Biochemist: The target is octopus phospholysine phosphohistidine inorganic pyrophosphate phosphatase: MAVTCRAVGYWTNVKGLLLDITGVLYESTNTGGCAIEGSVEAIQRLKNSGIPVRFCTNENAVTKKVLTEKLRKFGFDIECSQIFSPIPAVCSVLGSRGLRPLLLVNPKAAEDFRDIDTSKPNCVIIGDMAEHFTYEVMNEAFQLLKSLSHPVLLALGSSKFYQENGKLVLDSGAYMKVLESACDIEAEVFGKPSPEFFKTALKDMNLKPDEVVMIGDDIVNDIGGAQAVGLRGVQVCTGKFRPENKNHPTVKPDGFAKNLAEAVDRILSNN

The starting binder is a nanobody, numbered sequentially along its chain: QVQLQESGGGLVQPGGSLRLSCAASGTTISKNWMGWYRQAPGKERELVASIFTFNITSYAESVEGRFTISRDNVKNTLYLQMNSLKPEDTAMYYCRDGSYNSWGQGTQVTVSS

Backbone model:
Amino acid sequence: MAVTCRAVGYWTNVKGLLLDITGVLYESTNTGGCAIEGSVEAIQRLKNSGIPVRFCTNENAVTKKVLTEKLRKFGFDIECSQIFSPIPAVCSVLGSRGLRPLLLVNPKAAEDFRDIDTSKPNCVIIGDMAEHFTYEVMNEAFQLLKSLSHPVLLALGSSKFYQENGKLVLDSGAYMKVLESACDIEAEVFGKPSPEFFKTALKDMNLKPDEVVMIGDDIVNDIGGAQAVGLRGVQVCTGKFRPENKNHPTVKPDGFAKNLAEAVDRILSNN
Amino acid sequence: QVQLQESGGGLVQPGGSLRLSCAASGTTISKNWMGWYRQAPGKERELVASIFTFNITSYAESVEGRFTISRDNVKNTLYLQMNSLKPEDTAMYYCRDGSYNSWGQGTQVTVSS
């Protein structure tokens, strides 16, 4: 008697979903963005199905509340508690580690640190400060780190640059590297593709990695990051997707979908 | 113990100006992140303006260009300069020291003709 094994698709045994935001739910534009076709309805269908859904983003320039309000304005029926981002992730470890940060972060995100003790700092948190990365700011962070017997640098992202208005501009990862170099330390990076970032979402859903599918537009950070923790990864053909991603040299998605609506349709039809 | 006391509220006509003050004791505010919040009747408390370490500022969209947050490190006092006031700016205004999660008791601003 021969045992026949058939390929398991991304849509079987799905007990939870982890979704990227930008490029999956909506596309960013110079006027604030617009919902991707079918995404609002797809989120409502997921809510009606009772499948746990969480959202993953590397956004750190605004508060989670502001991001939630923006998404609800586009018509998405989501709760702030469903969103996982770098600021809450870093904040969740400060207390148990006895850390009080000097904040090199966007002032528009300050309210997300409201419950954090920042008196007499003994570590540095660095995020998206954009034009506020001045010599004075960097030098104060450097002097603090050099004064510590066990310096700790926590980063809300590690990207060195991004594109804005058709030109490359520095991102917070470049400034993180300045402090790493000057202080001979290595930063702890929060957000995607960090394993702890995905594990935190899994724990919140109370699900095992093989029961959760990550749906994203970034083949490395979303798909590769999720697969490294044992999630299945589904690449959408919206947002950052490019045709050459179907032959990516190192990351092989468990599936592709035209958009979020198609992925959700396939999953709900098979569970 | 951090204590914050707001002052400078009052009644003003539309288009007018007020300057709110927040005198701090029990902390030196020069490097704290500080904020002004407001709460209108029946509404949630909202952040209006903030000033960070390094005097970096941020404003709610509804007040940007009209309000200016600042501090005087000698007097250990936070300010909110409010220009071009509108009836919708009517609220109780609160000072907050975010570094110590401390709040003042508030000062009333009323904009009416």

Where does it sit?

Structural biologist: All structures and binding outcomes here are computed, not measured. The nanobody covers the target's stretch from V105 to S119, plus H132, V137 and E140. Its CDR2 lies against P107, A110 and V137, its CDR3 runs along the loop from R114 to S119, and K31 in CDR1 forms a salt bridge with the target's E140.

Biochemist: Would F52M, in CDR2, make a stronger or a weaker binder?

Structural biologist: Stronger, the prediction suggests. F52 touches the target's V105, P107 and A110. Methionine keeps P107 and A110 but trades V105 for L103, on a strand. Its flexible, nonpolar chain probably fits there better than a rigid ring. This becomes the working design.

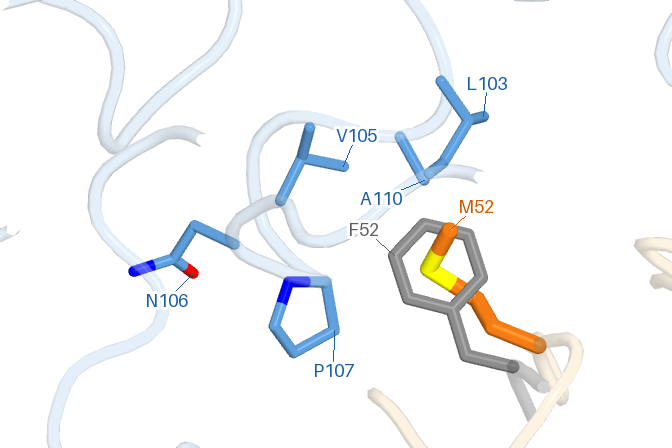
F52M beside target residues L103, V105, P107 and A110, with the old side chain gray, the new one orange and the target blue. These views use one predicted model apiece and draw its polar contacts as dashes; the text goes by what most predictions agree on, which may be fewer bonds.

Biochemist: Tell me if F54Y, also in CDR2, compromises binding.

Structural biologist: Yes, predicted binding suffers badly. In the working design, F54 rests against the target's L104, M129, V137 and E140. The mutant has no reliable placement, so I can only suspect that this largely nonpolar patch accommodates the hydroxyl poorly.

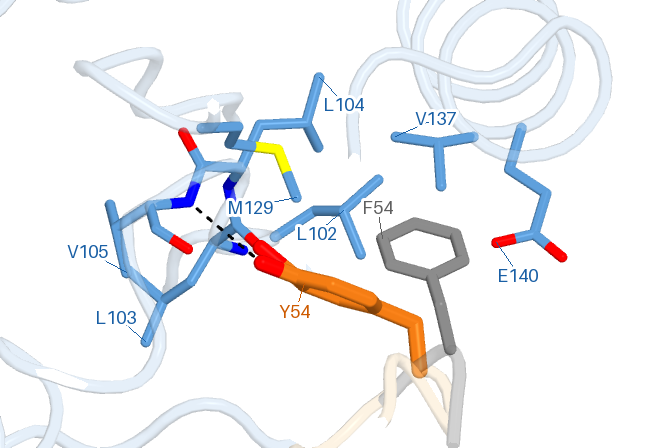
F54Y with target residues L104, M129, V137 and E140.

Biochemist: Where does F54H stand relative to the working design?

Structural biologist: Behind it, as modelled. Histidine keeps V137, touches E136 and hydrogen-bonds to E140, but leaves L104 and M129. The binder also loses K31's salt bridge and M52's contact with L103. The new hydrogen bond apparently doesn't cover those losses.

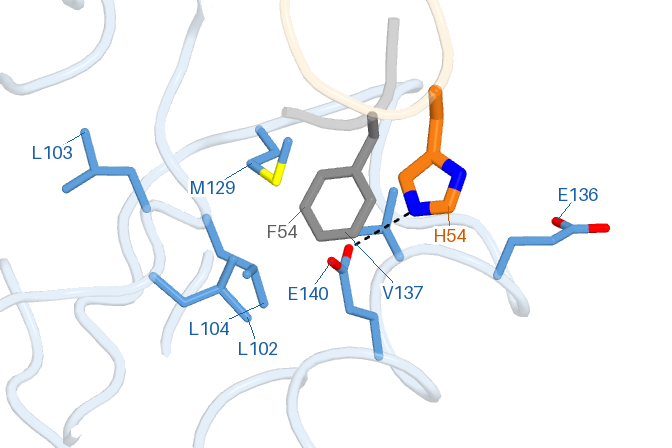
F54H with target residues L104, M129, E136, V137 and E140.

Biochemist: Is F54G a stronger or a weaker candidate?

Structural biologist: Weaker, by prediction. Without the ring, the position only grazes the target's V137. The binder's T53 gains a hydrogen bond to E140, while K31 loses its salt bridge there. Leaving the nonpolar patch uncovered is the likely cost.

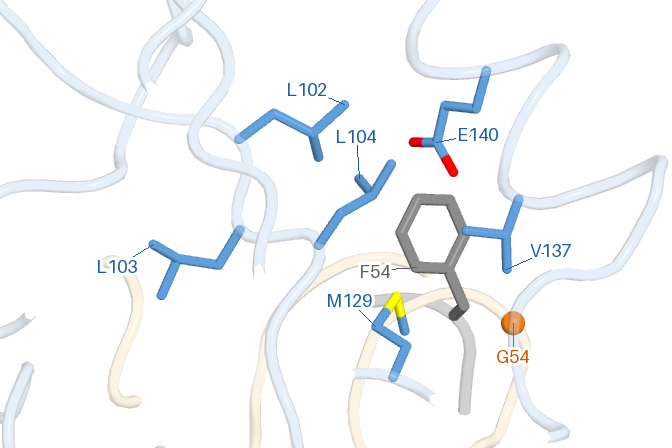
F54G with target residues L104, M129, V137 and E140.

Biochemist: Does F54I compromise binding?

Structural biologist: Yes, severely in the prediction, and the complex can't be placed with confidence. Isoleucine is nonpolar but short and branched, so hydrophobicity alone seems insufficient to replace the ring's contacts with L104, M129, V137 and E140. F54 stays.

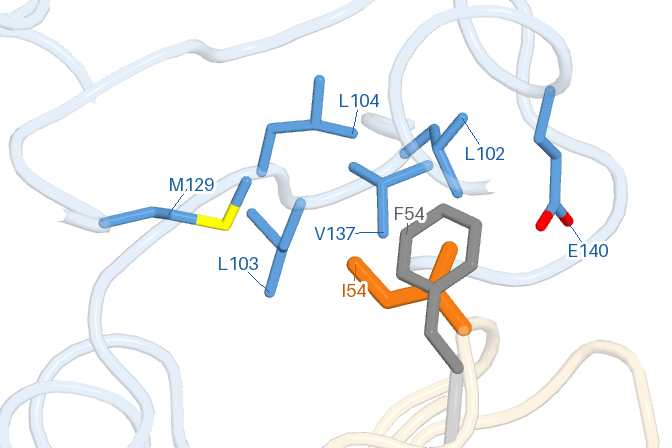
F54I with target residues L104, M129, V137 and E140.

Biochemist: In CDR3, where does S99T stand?

Structural biologist: Ahead, in predicted binding. Serine hydrogen-bonds to the target's T118, whereas threonine sits against S119. The binder's M52 also slips off P107. The added methyl may fit the loop more snugly, though the contacts don't clearly explain the gain. The working design is now F52M+S99T.

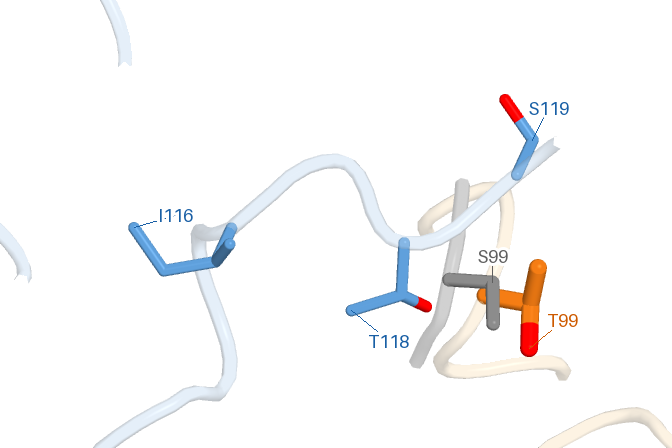
S99T with target residues I116, T118 and S119.

Biochemist: On that background, is F54Y stronger or weaker?

Structural biologist: Much weaker, the model indicates. Here F54 touches the target's L102, L104, V137 and E140. Tyrosine keeps the last two, adds E136 and hydrogen-bonds to E140, but abandons both leucines. Elsewhere, the binder's M52 regains P107 and S58 reaches K108, without rescuing it. The hydroxyl may draw the ring away from the strand.

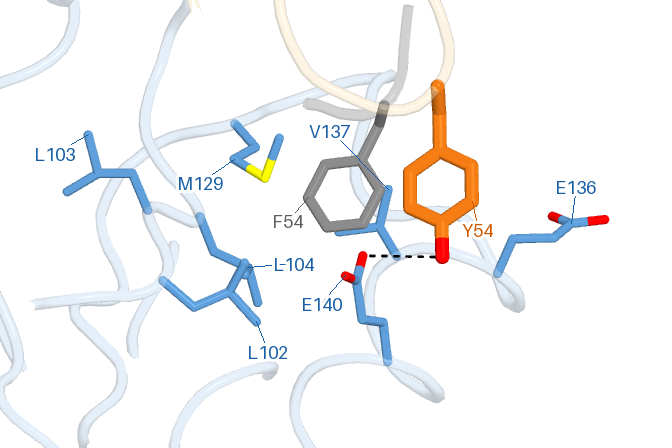
F54Y with target residues L102, L104, E136, V137 and E140.

Biochemist: Tell me if G98F, in CDR3, compromises binding.

Structural biologist: It doesn't; it greatly strengthens predicted binding. Glycine only brushes the target's I116, whereas phenylalanine lies against R114, and aromatic rings pair well with arginine. The binder's W33 gains L103, M52 regains P107, and R96 forms a salt bridge with D115, although Y37 rests less closely on E111. The benefit probably combines the new ring contact with this wider resettling. G98F joins the working design.

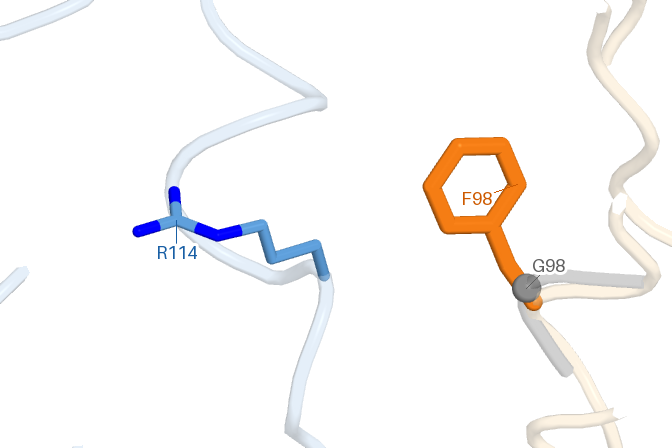
G98F with target residue R114.

Biochemist: Back in CDR2, where does S58N stand?

Structural biologist: About level, as computed. Serine touches the target's P107, and asparagine keeps that while extending to K108. Either small polar side chain seems adequate, and S58 stays.

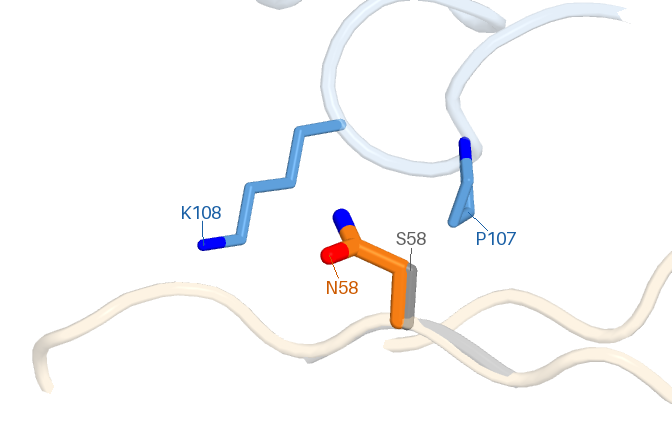
S58N with target residues P107 and K108.

Biochemist: Would nearby I56M be stronger or weaker?

Structural biologist: Neither; it is predicted to be roughly equivalent. Methionine preserves isoleucine's contacts with the target's P107 and H132 and adds M129, but the binder's framework Y37 loses its hydrogen bond to E111. Gain and loss may cancel. The working design keeps I56.

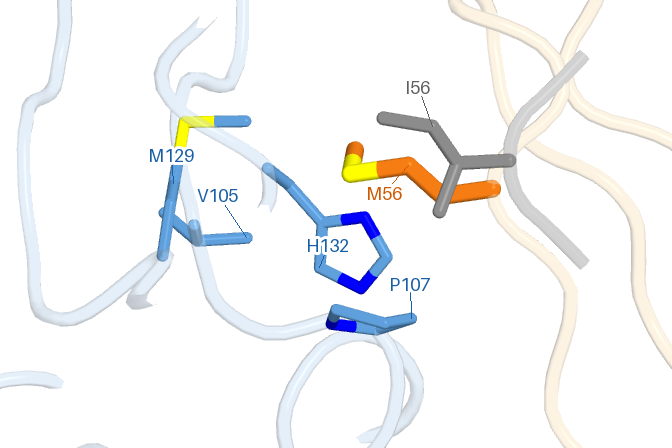
I56M with target residues P107, M129 and H132.

Biochemist: Does R96K, in CDR3, compromise binding?

Structural biologist: No, predicted binding is essentially intact. Arginine hydrogen-bonds to the backbone of the target's R114 and pairs with D115, while lysine merely skims R114. Those bonds therefore look dispensable, though the retained positive charge may still help near D115. With nothing gained, R96 stays.

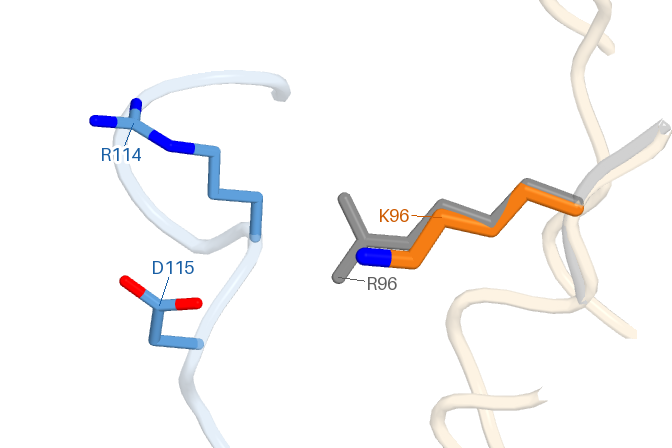
R96K with target residues R114 and D115.

Biochemist: And where does R96W stand?

Structural biologist: Far behind, in the prediction. Tryptophan lies against the target's R114 but makes neither of arginine's bonds. The binder's W33 loses R114 and M52 loses L103, while Y37 settles back against E111. Since lysine also lacks those bonds, I suspect the disruptive bulk, the missing charge, or both.

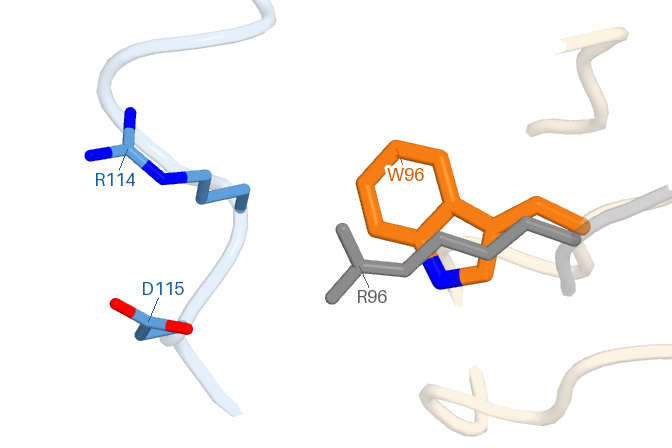
R96W with target residues R114 and D115.

Biochemist: Is T99E stronger or weaker?

Structural biologist: Weaker, it seems from the model. Glutamate keeps threonine's contact with the target's S119 and adds T118, so the contacts don't explain the drop. A negative charge may be unwelcome beside a loop carrying D115 and D117. T99 stays.

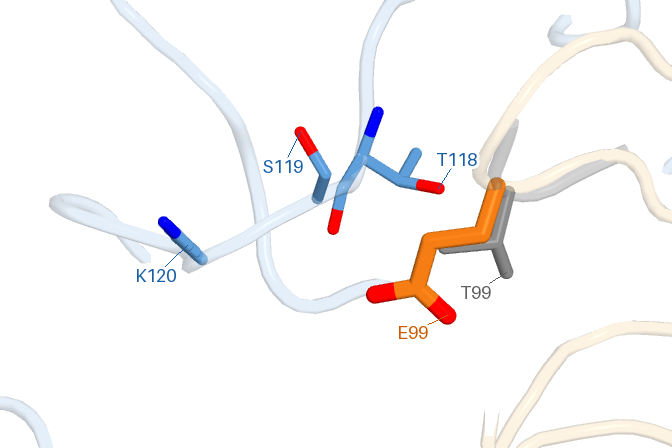
T99E with target residues T118, S119 and K120.

Biochemist: Tell me if F54H compromises the present working design.

Structural biologist: No, predicted binding is about unchanged. Histidine gives up the target's L102, L104 and M129, keeps V137, touches E136 and hydrogen-bonds to E140. Unlike before, no other binder residue loses a contact. Perhaps the interface with F98 and T99 absorbs the exchange better, though I can't separate their roles. F54 is retained.

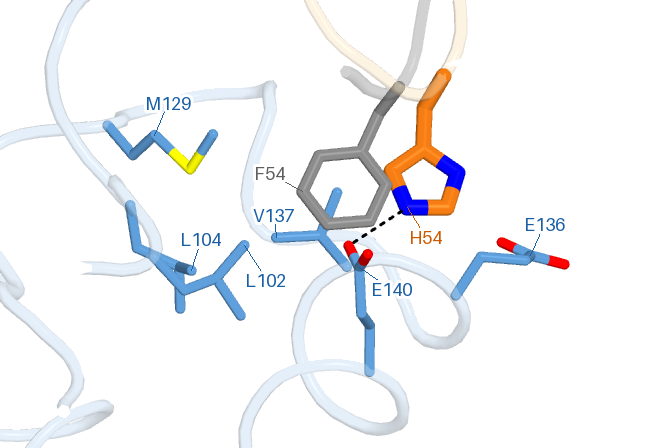
F54H with target residues L102, L104, M129, E136, V137 and E140.

Biochemist: Where does M52Y stand?

Structural biologist: Behind the working design, as predicted binding goes. Tyrosine keeps the target's P107 and A110 but misses L103, just as the original phenylalanine does. That supports the idea that a flexible chain reaches the strand better than a ring.

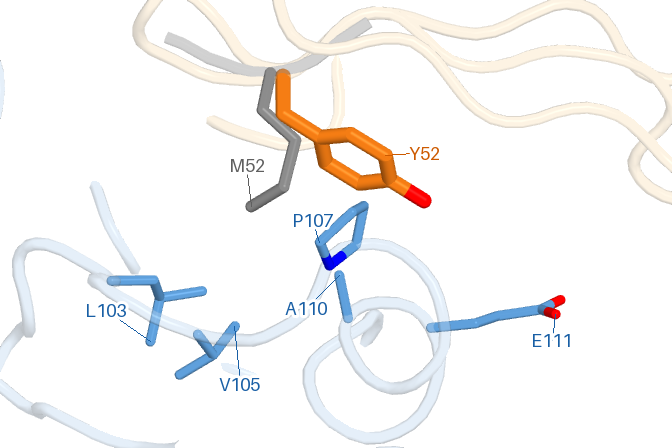
M52Y with target residues L103, V105, P107, A110 and E111.

Biochemist: Which design is best overall?

Structural biologist: F52M+G98F+S99T. It has a confidently modelled interface and is predicted to bind far better than the starting nanobody, with G98F giving the largest step.

Its sequence is: QVQLQESGGGLVQPGGSLRLSCAASGTTISKNWMGWYRQAPGKERELVASIMTFNITSYAESVEGRFTISRDNVKNTLYLQMNSLKPEDTAMYYCRDFTYNSWGQGTQVTVSS

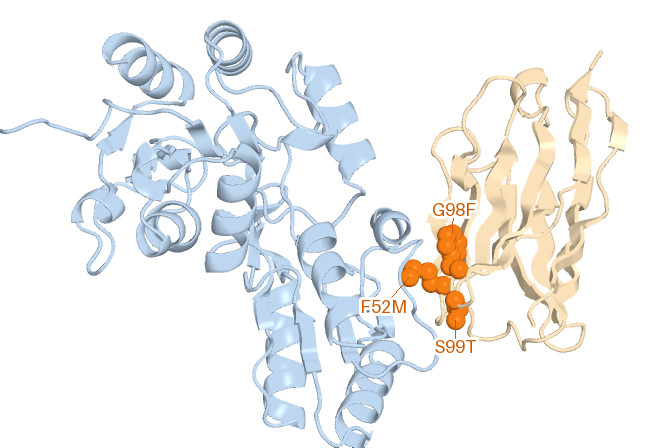
The whole final complex, with the target pale blue, the binder pale orange and the substituted side chains as orange spheres.

Biochemist: So what does this target want from a binder?

Structural biologist: The predictions favor nonpolar coverage of the target's L102 to L104 strand and its neighbors. That means flexible methionine at binder position 52, reaching L103, and phenylalanine at 54, spanning L102, L104, M129 and V137. Histidine matches phenylalanine only in the later background. The binder's W33 and Y37 also line the interface, at the helix carrying E111, but no mutant tests them.

In CDR3, they favor phenylalanine at 98 against the target's R114, threonine at 99 beside S119, and a slender, positively charged side chain at 96. In CDR2, position 56 accepts isoleucine or methionine, and 58 serine or asparagine.

They argue against aromatic rings at 52, tyrosine, isoleucine or glycine at 54, tryptophan at 96 and glutamate at 99. A new hydrogen bond to the target's E140 brings no predicted gain in any mutant where it replaces contact with the strand.